# A nanobody against an alphaproteobacterial protein-disulfide isomerase

The target was a protein-disulfide isomerase from Alphaproteobacteria, a type of enzyme that rearranges disulfide bonds. Its binding site combined loops and helices, with nonpolar patches beside charged side chains.

Target sequence: MRGLDLSPLSRRSMLGLGAGAAVLSALPAWAQTAPAAPAAAIDIKAATAEIVYGDPKAKVTVVEYASLACSHCADFEINMLPTFKKEFIDPGEVKLVFRDFPMNAPGLRAHMLMRCAGGAKGLALKTAIMKSQHSWLNQDYLKHLSQIARLSGMSQEQFDACTSNKQLEDFLIKSQYTASQEKQINSTPTFIVDDNYVVMGAKLDELTEAVQKAGAKRKAS

Starting nanobody (VHH, 120 residues, numbered sequentially along the chain): QLQLVESGGGLVQPGGSLRLSCAASGFTLSFDNMAWVRQPHGKGLEYIAQISFDGDRKYYSDSVKGRFTISRDNAKNTLYLQMNSLKPEDTAMYYCAKSDFLLPGSFDYKGQGTQVTVSS

At the outset, binder Phe31 and Phe53 lay against the region around target Ala105, while binder Asp54, Asp56 and Arg57 formed salt bridges with helical residues. The structures and binding outcomes described here were all computed, not measured.

## F31W and D32Y

The first mutant, F31W with D32Y, brought a large predicted gain. Binder Trp31 kept the phenylalanine's backbone hydrogen bond to target Ala105 and its packing against Pro106, Leu137, Asn138 and Tyr141. Binder Tyr32 rested on target Asn104, which the short aspartate had only grazed. Its broad ring may have covered that loop better, although the pose also moved and credit could not be assigned. Both substitutions were carried forward.

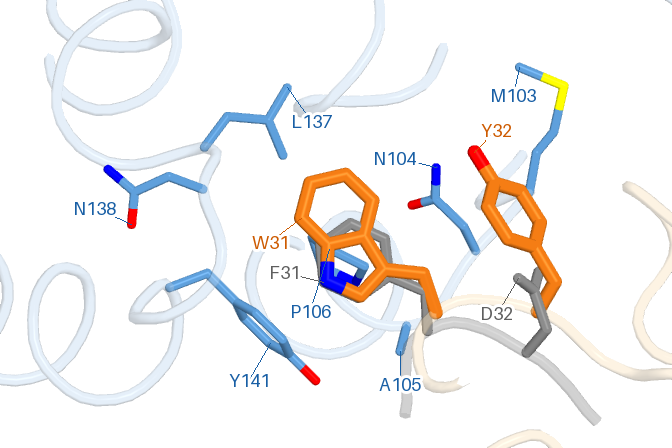
F31W and D32Y near target Asn104, Pro106 and Tyr141, with old side chains gray, new ones orange and target residues blue. Throughout, dashed lines are the polar contacts of just the one model drawn; a bond that most other predictions lack is treated as absent in the text.

## F53I and D100W

Predicted affinity decreased sharply with F53I and D100W. Binder Phe53 had spanned target Ala105, Leu108 and Arg109, whereas the shorter, branched isoleucine reached only Ala105. Binder Trp100 kept the aspartate's contacts and added packing against target Phe101 and Asn186. Either the lost helix coverage or the bulk of the indole could have been responsible, and neither substitution was kept.

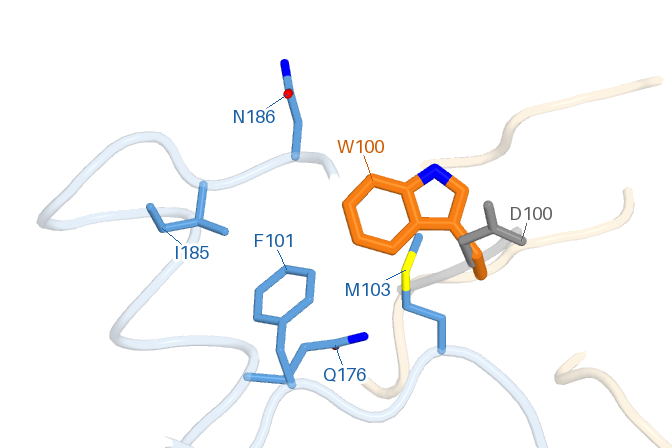
D100W beside target Phe101, Met103, Gln176 and Asn186.

## W31F and P104G

Combining the reversion W31F with P104G was predicted to be beneficial. Binder Phe31 held most of the tryptophan's contacts, exchanging target Leu137 for Gln139. Binder Gly104 only brushed target Tyr177 and Gln181, where proline had made no stable contact.

Nearby, binder Phe101 gained packing against target Phe101 and Met103, and binder Leu102 also reached that methionine as binder Asp100 drew back. Removing proline's backbone constraint plausibly let the loop settle its hydrophobic side chains onto the target. This mutant, retaining Tyr32, became the best design so far.

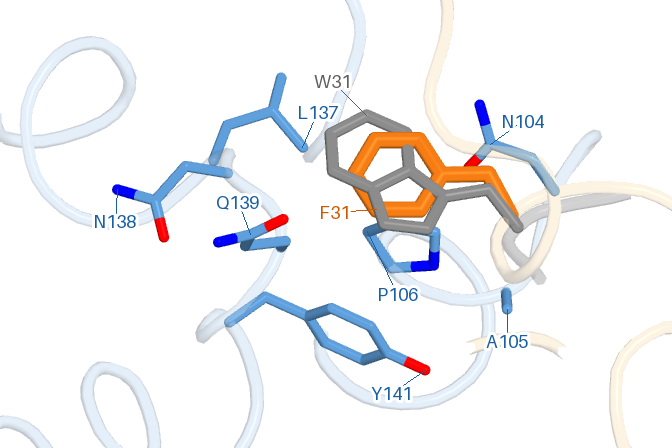
W31F among target Pro106, Leu137, Gln139 and Tyr141.

## R57G and D100M

The pair R57G and D100M was computed to be unfavorable and was dropped. Glycine could not replace the salt bridges from binder Arg57 to target Glu169 and Asp170, and in the altered pose binder Phe53 and Asp54 both lost target Arg109. Binder Met100 gained packing against target Met103 and Asn186 and a backbone hydrogen bond to Gln176, apparently too little to compensate.

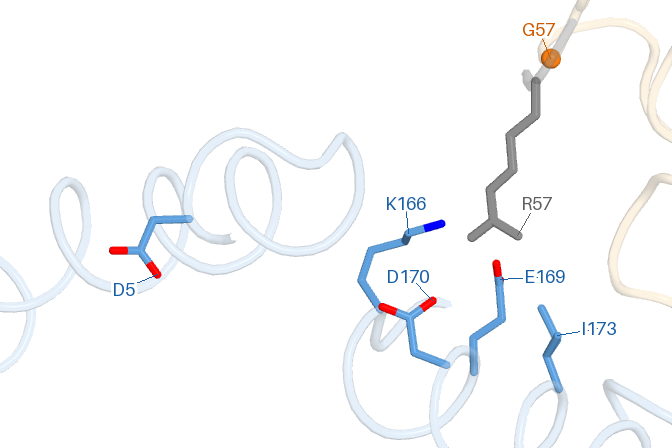
R57G opposite target Lys166, Glu169 and Asp170.

## D100N and L103R

A predicted loss followed D100N and L103R. Binder Leu103 had lain against target Ile173 and Tyr177, with a backbone hydrogen bond to Gln176; arginine kept only the Tyr177 contact. Binder Asn100 gained packing on target Met103 and its own backbone bond to Gln176. A charged side chain probably suited this largely nonpolar stretch of helix less well than leucine. The mutant was set aside.

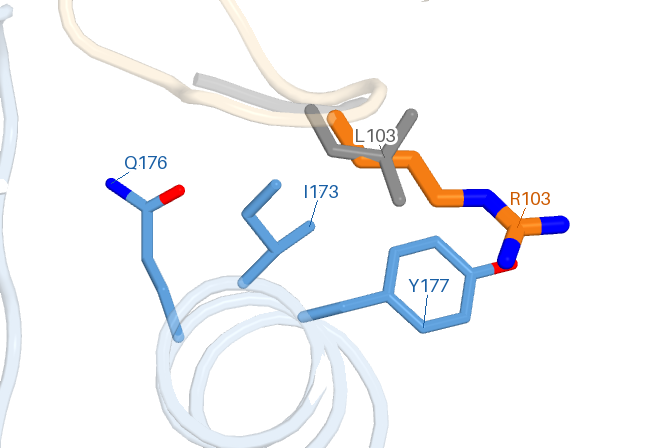
L103R beside target Ile173, Gln176 and Tyr177.

## L29F and D56N

Together, L29F and D56N were predicted to be neutral. Neither leucine nor phenylalanine at binder position 29 engaged the target consistently. Binder Asp56 no longer had its starting salt bridge to target Lys166, and asparagine merely skimmed that lysine, so there seemed to be little to lose. The best design so far was unchanged.

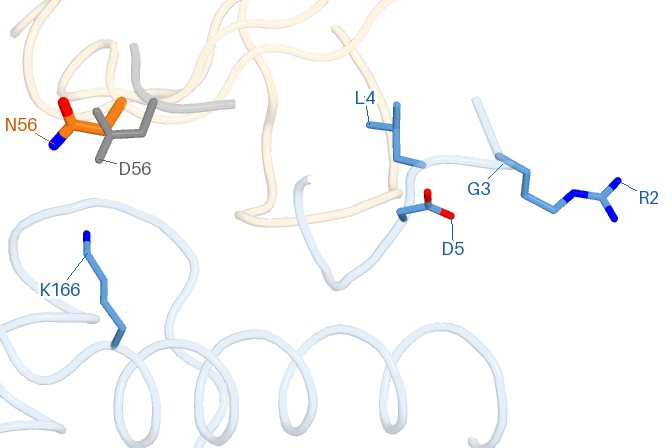
D56N near target Lys166 and the segment from Arg2 to Asp5.

## F53M and R57G

The mutant carrying F53M and R57G was predicted to be strongly deleterious. Binder Met53 touched target Asn104 and Ala105 but gave up the ring's contacts with Leu108 and Arg109. Binder Gly57 left target Glu169 and Asp170 without their partner, and the bridge from binder Asp54 to target Arg109 also disappeared. Losing packing and charge pairing together may explain the size of the drop. Neither substitution was retained.

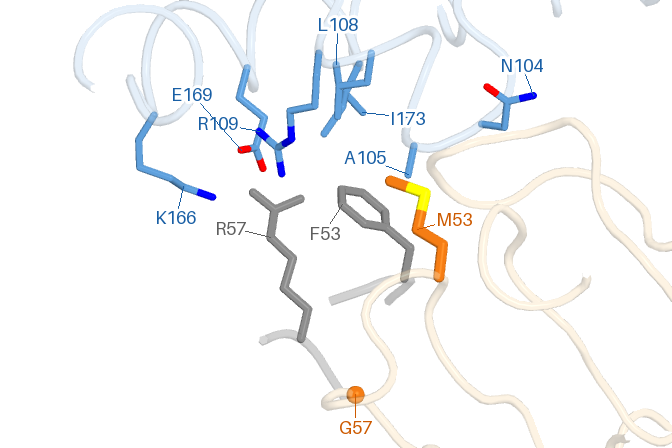
F53M and R57G with target Ala105, Leu108, Arg109 and Glu169.

## F53M and L103H

Pairing F53M with L103H produced a large predicted loss, and the mutant was discarded. It could not be placed reliably on the target, so no new contacts were available to explain the result. The replaced residues had covered two helical patches: binder Phe53 around target Leu108, and binder Leu103 at target Ile173 and Tyr177.

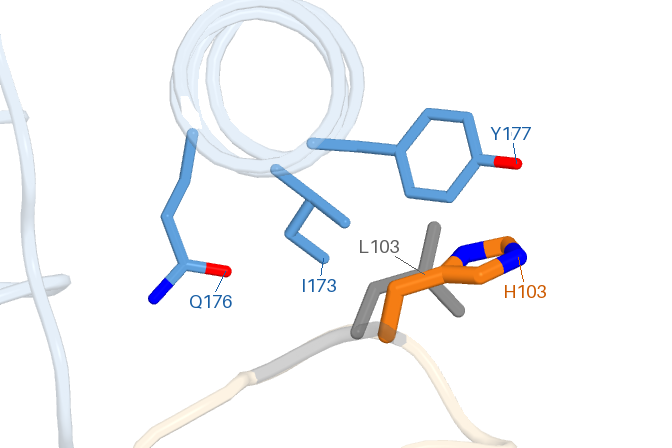
L103H with target Ile173, Gln176 and Tyr177.

## D56L and G104R

With D56L and G104R, predicted affinity decreased greatly. Binder position 56 remained out of contact, and Arg104 lost glycine's light touch on the target. Although binder Asp100 gained a backbone hydrogen bond to target Gln176, binder Phe101 came away from target Phe101, Met103 and Asn186. A side chain in place of glycine may have disturbed the loop's shape, though the leucine could also have contributed. The pair was rejected.

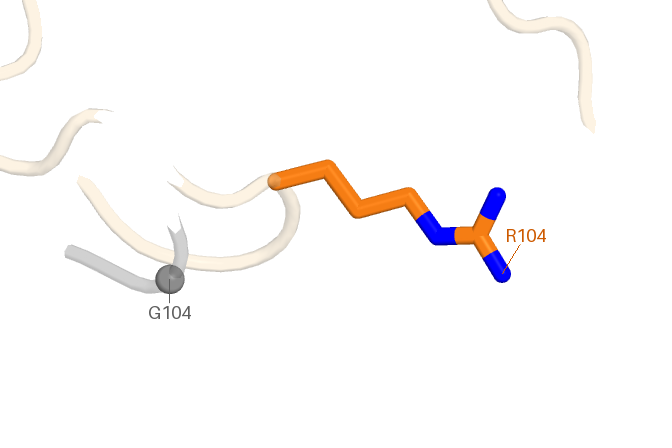
G104R, with the old binder overlaid on the new pose and no target residue near enough to draw.

## D56G and D100N

D56G and D100N were predicted to be harmless but offered no advantage, and were not adopted. Binder position 56 stayed clear of the target, and binder Asn100 grazed target Met103 as aspartate had. Binder Phe31 lost target Gln139 at no evident cost. Neither negative charge appeared necessary.

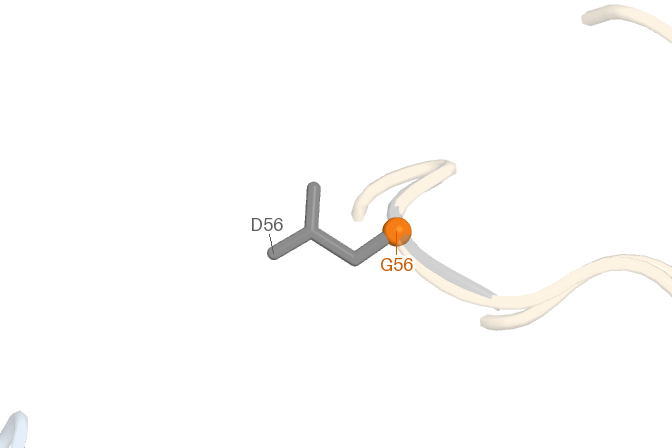
D56G, with the old binder superimposed on the new pose and no target residue within drawing range.

## D54W and F101T

Introducing D54W and F101T was computed to be highly unfavorable. Binder Trp54 lay against target Arg109 and Glu169 but could not reproduce the aspartate's salt bridge to Arg109. Binder Phe101 had contacted target Phe101, Met103, Gln176, Ser180 and Asn186, whereas the small threonine scarcely reached Met103. Binder Leu102 and Leu103 also lost their backbone hydrogen bonds to target Gln176, suggesting that the ring had helped seat the whole loop. Both substitutions were dropped.

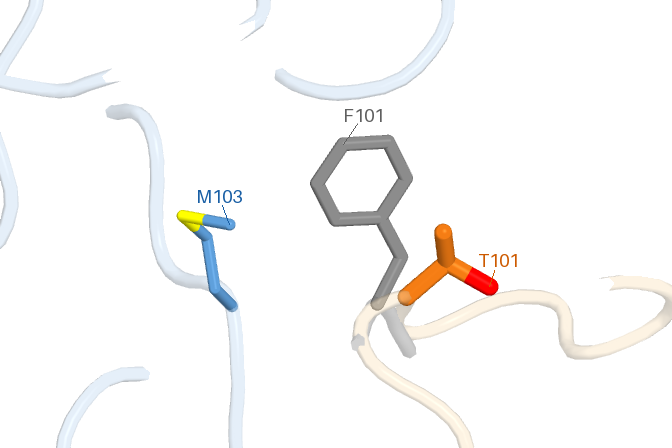
F101T near target Met103, with the old binder overlaid on the new pose.

## D56N and D100N

Predicted affinity was essentially unchanged by D56N and D100N. Each amide behaved like the similarly sized carboxylate it replaced: binder Asn56 had no lasting partner, and binder Asn100 stayed at the fringe of target Met103. The best design so far stood. This tolerance of Asn100 also pointed to L103R as the likelier cause of the earlier loss with D100N.

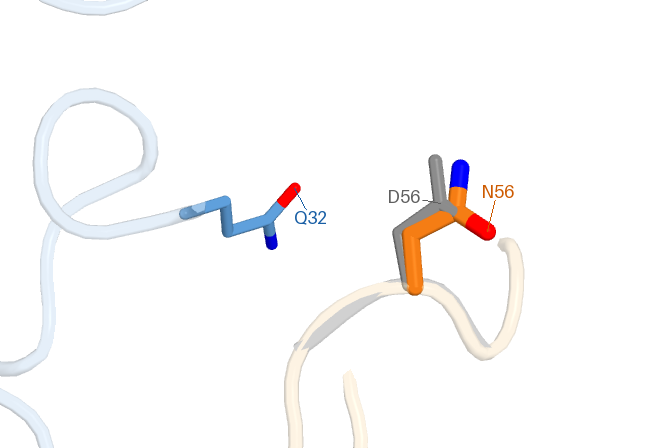
D56N near target Gln32, with the old binder superimposed on the new pose.

## F31H and D100P

The combination of F31H and D100P was predicted to be harmful and was not kept. Binder His31 preserved the backbone bond to target Ala105 and the packing against Pro106 and Tyr141, but lost Asn138 and Gln139. Binder Pro100, like aspartate, hardly met target Met103, while binder Phe101 lost target Ser180. The smaller, more polar ring or the stiffer backbone could each have been the cause.

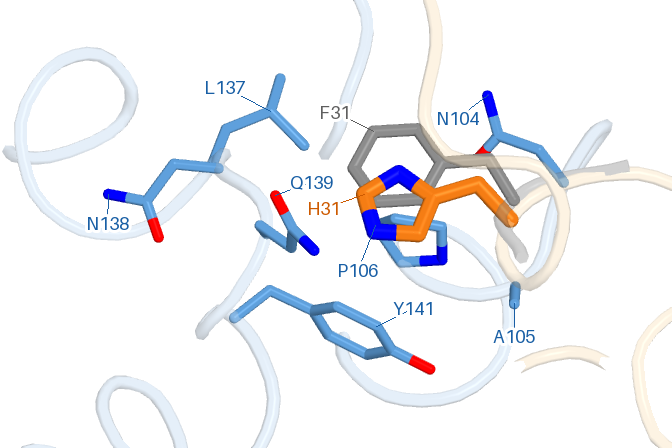
F31H among target Ala105, Pro106, Asn138 and Tyr141.

## Y32D and D56N

Y32D with D56N gave a predicted loss. Binder Asp32 made only glancing contact with target Asn104, where tyrosine had packed, and binder Phe31 lost target Gln139. Binder Asn56 brushed target Lys166. Because D56N had been tolerated in other mutants, removal of the aromatic ring was the more probable cause. The best design so far kept Tyr32 and Asp56.

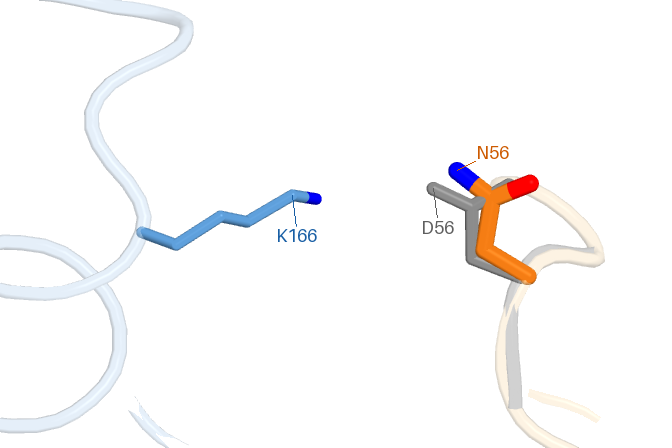
D56N beside target Lys166, with the old binder overlaid on the new pose.

## D54Q and G104V

A steep decrease in predicted affinity accompanied D54Q and G104V. Uncharged binder Gln54 lost the salt bridge to target Arg109, and binder Val104 lacked even glycine's marginal contacts. Binder Asp100 gained contacts with target Met103 and Gln176, but binder Phe101 left target Phe101 and Met103. That packing had also been absent with proline or arginine at binder position 104, suggesting that it depended on glycine's backbone freedom. The mutant was discarded.

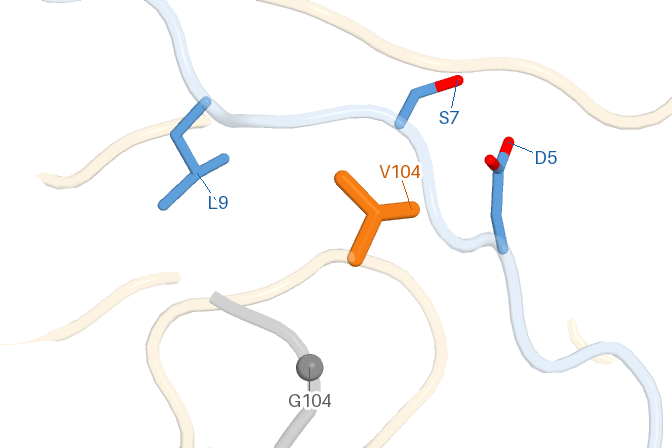
G104V near target Asp5, Ser7 and Leu9, with the old binder superimposed on the new pose.

## D56L and L102Y

D56L and L102Y were predicted to be very harmful. Binder position 56 again made no stable contact. Binder Leu102 had nestled among target Pro102, Met103, Asn104, Leu108 and Ile173, with a backbone hydrogen bond to Gln176; tyrosine instead lay only against Tyr177. Binder Phe101 moved into the vacated space, abandoning target Phe101, Ser180 and Asn186. The tyrosine was probably too large or too polar for leucine's niche, and the pair was not retained.

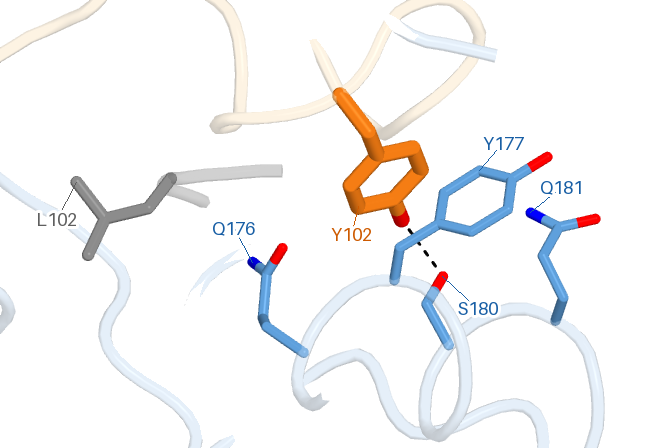
L102Y beside target Gln176, Tyr177, Ser180 and Gln181.

## The final design

The best design overall came from the W31F and P104G mutant. It differed from the start only by D32Y and P104G, and showed a large predicted gain with a confidently modelled interface.

Final sequence: QLQLVESGGGLVQPGGSLRLSCAASGFTLSFYNMAWVRQPHGKGLEYIAQISFDGDRKYYSDSVKGRFTISRDNAKNTLYLQMNSLKPEDTAMYYCAKSDFLLGGSFDYKGQGTQVTVSS

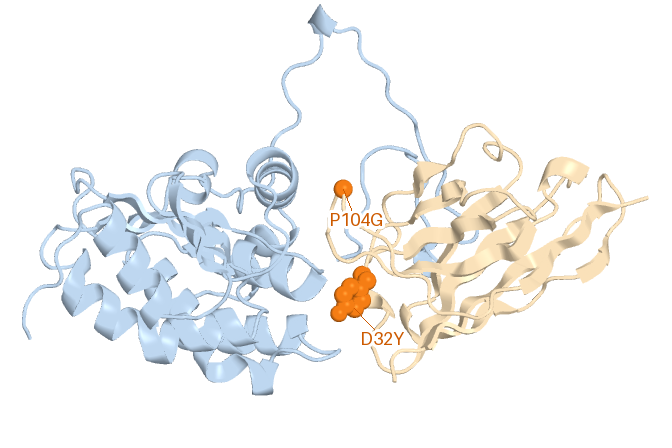
The final complex, with the target pale blue, the binder pale orange and the D32Y and P104G substitutions as orange spheres.

## What this target wants from a binder

The predictions favored a hydrophobic binder loop lying between the target's Met103 loop and its Gln176 helix. This called for an aromatic ring at binder position 101 and leucines at 102 and 103, whose backbones hydrogen-bonded to target Gln176. Glycine at binder position 104 appeared to permit that fit.

Elsewhere, they favored aromatic binder residues at position 31 (phenylalanine or tryptophan) against target Pro106 and Tyr141, at 32 against target Asn104, and at 53 across target Ala105, Leu108 and Arg109. Complementary charges completed the interface, with binder Asp54 facing target Arg109 and binder Arg57 facing target Glu169 and Asp170.

The binder tolerated Phe29, Asn56, Gly56 and Asn100, whereas other replacements at 56 and 100 appeared only in mutants with predicted losses. Since substitutions came in pairs, individual effects remained inferences. With that limit, the predictions argued against removing the binder's contacting aromatic rings, neutralizing its salt bridges, putting larger or more polar residues in place of Leu102 or Leu103, or giving position 104 a side chain.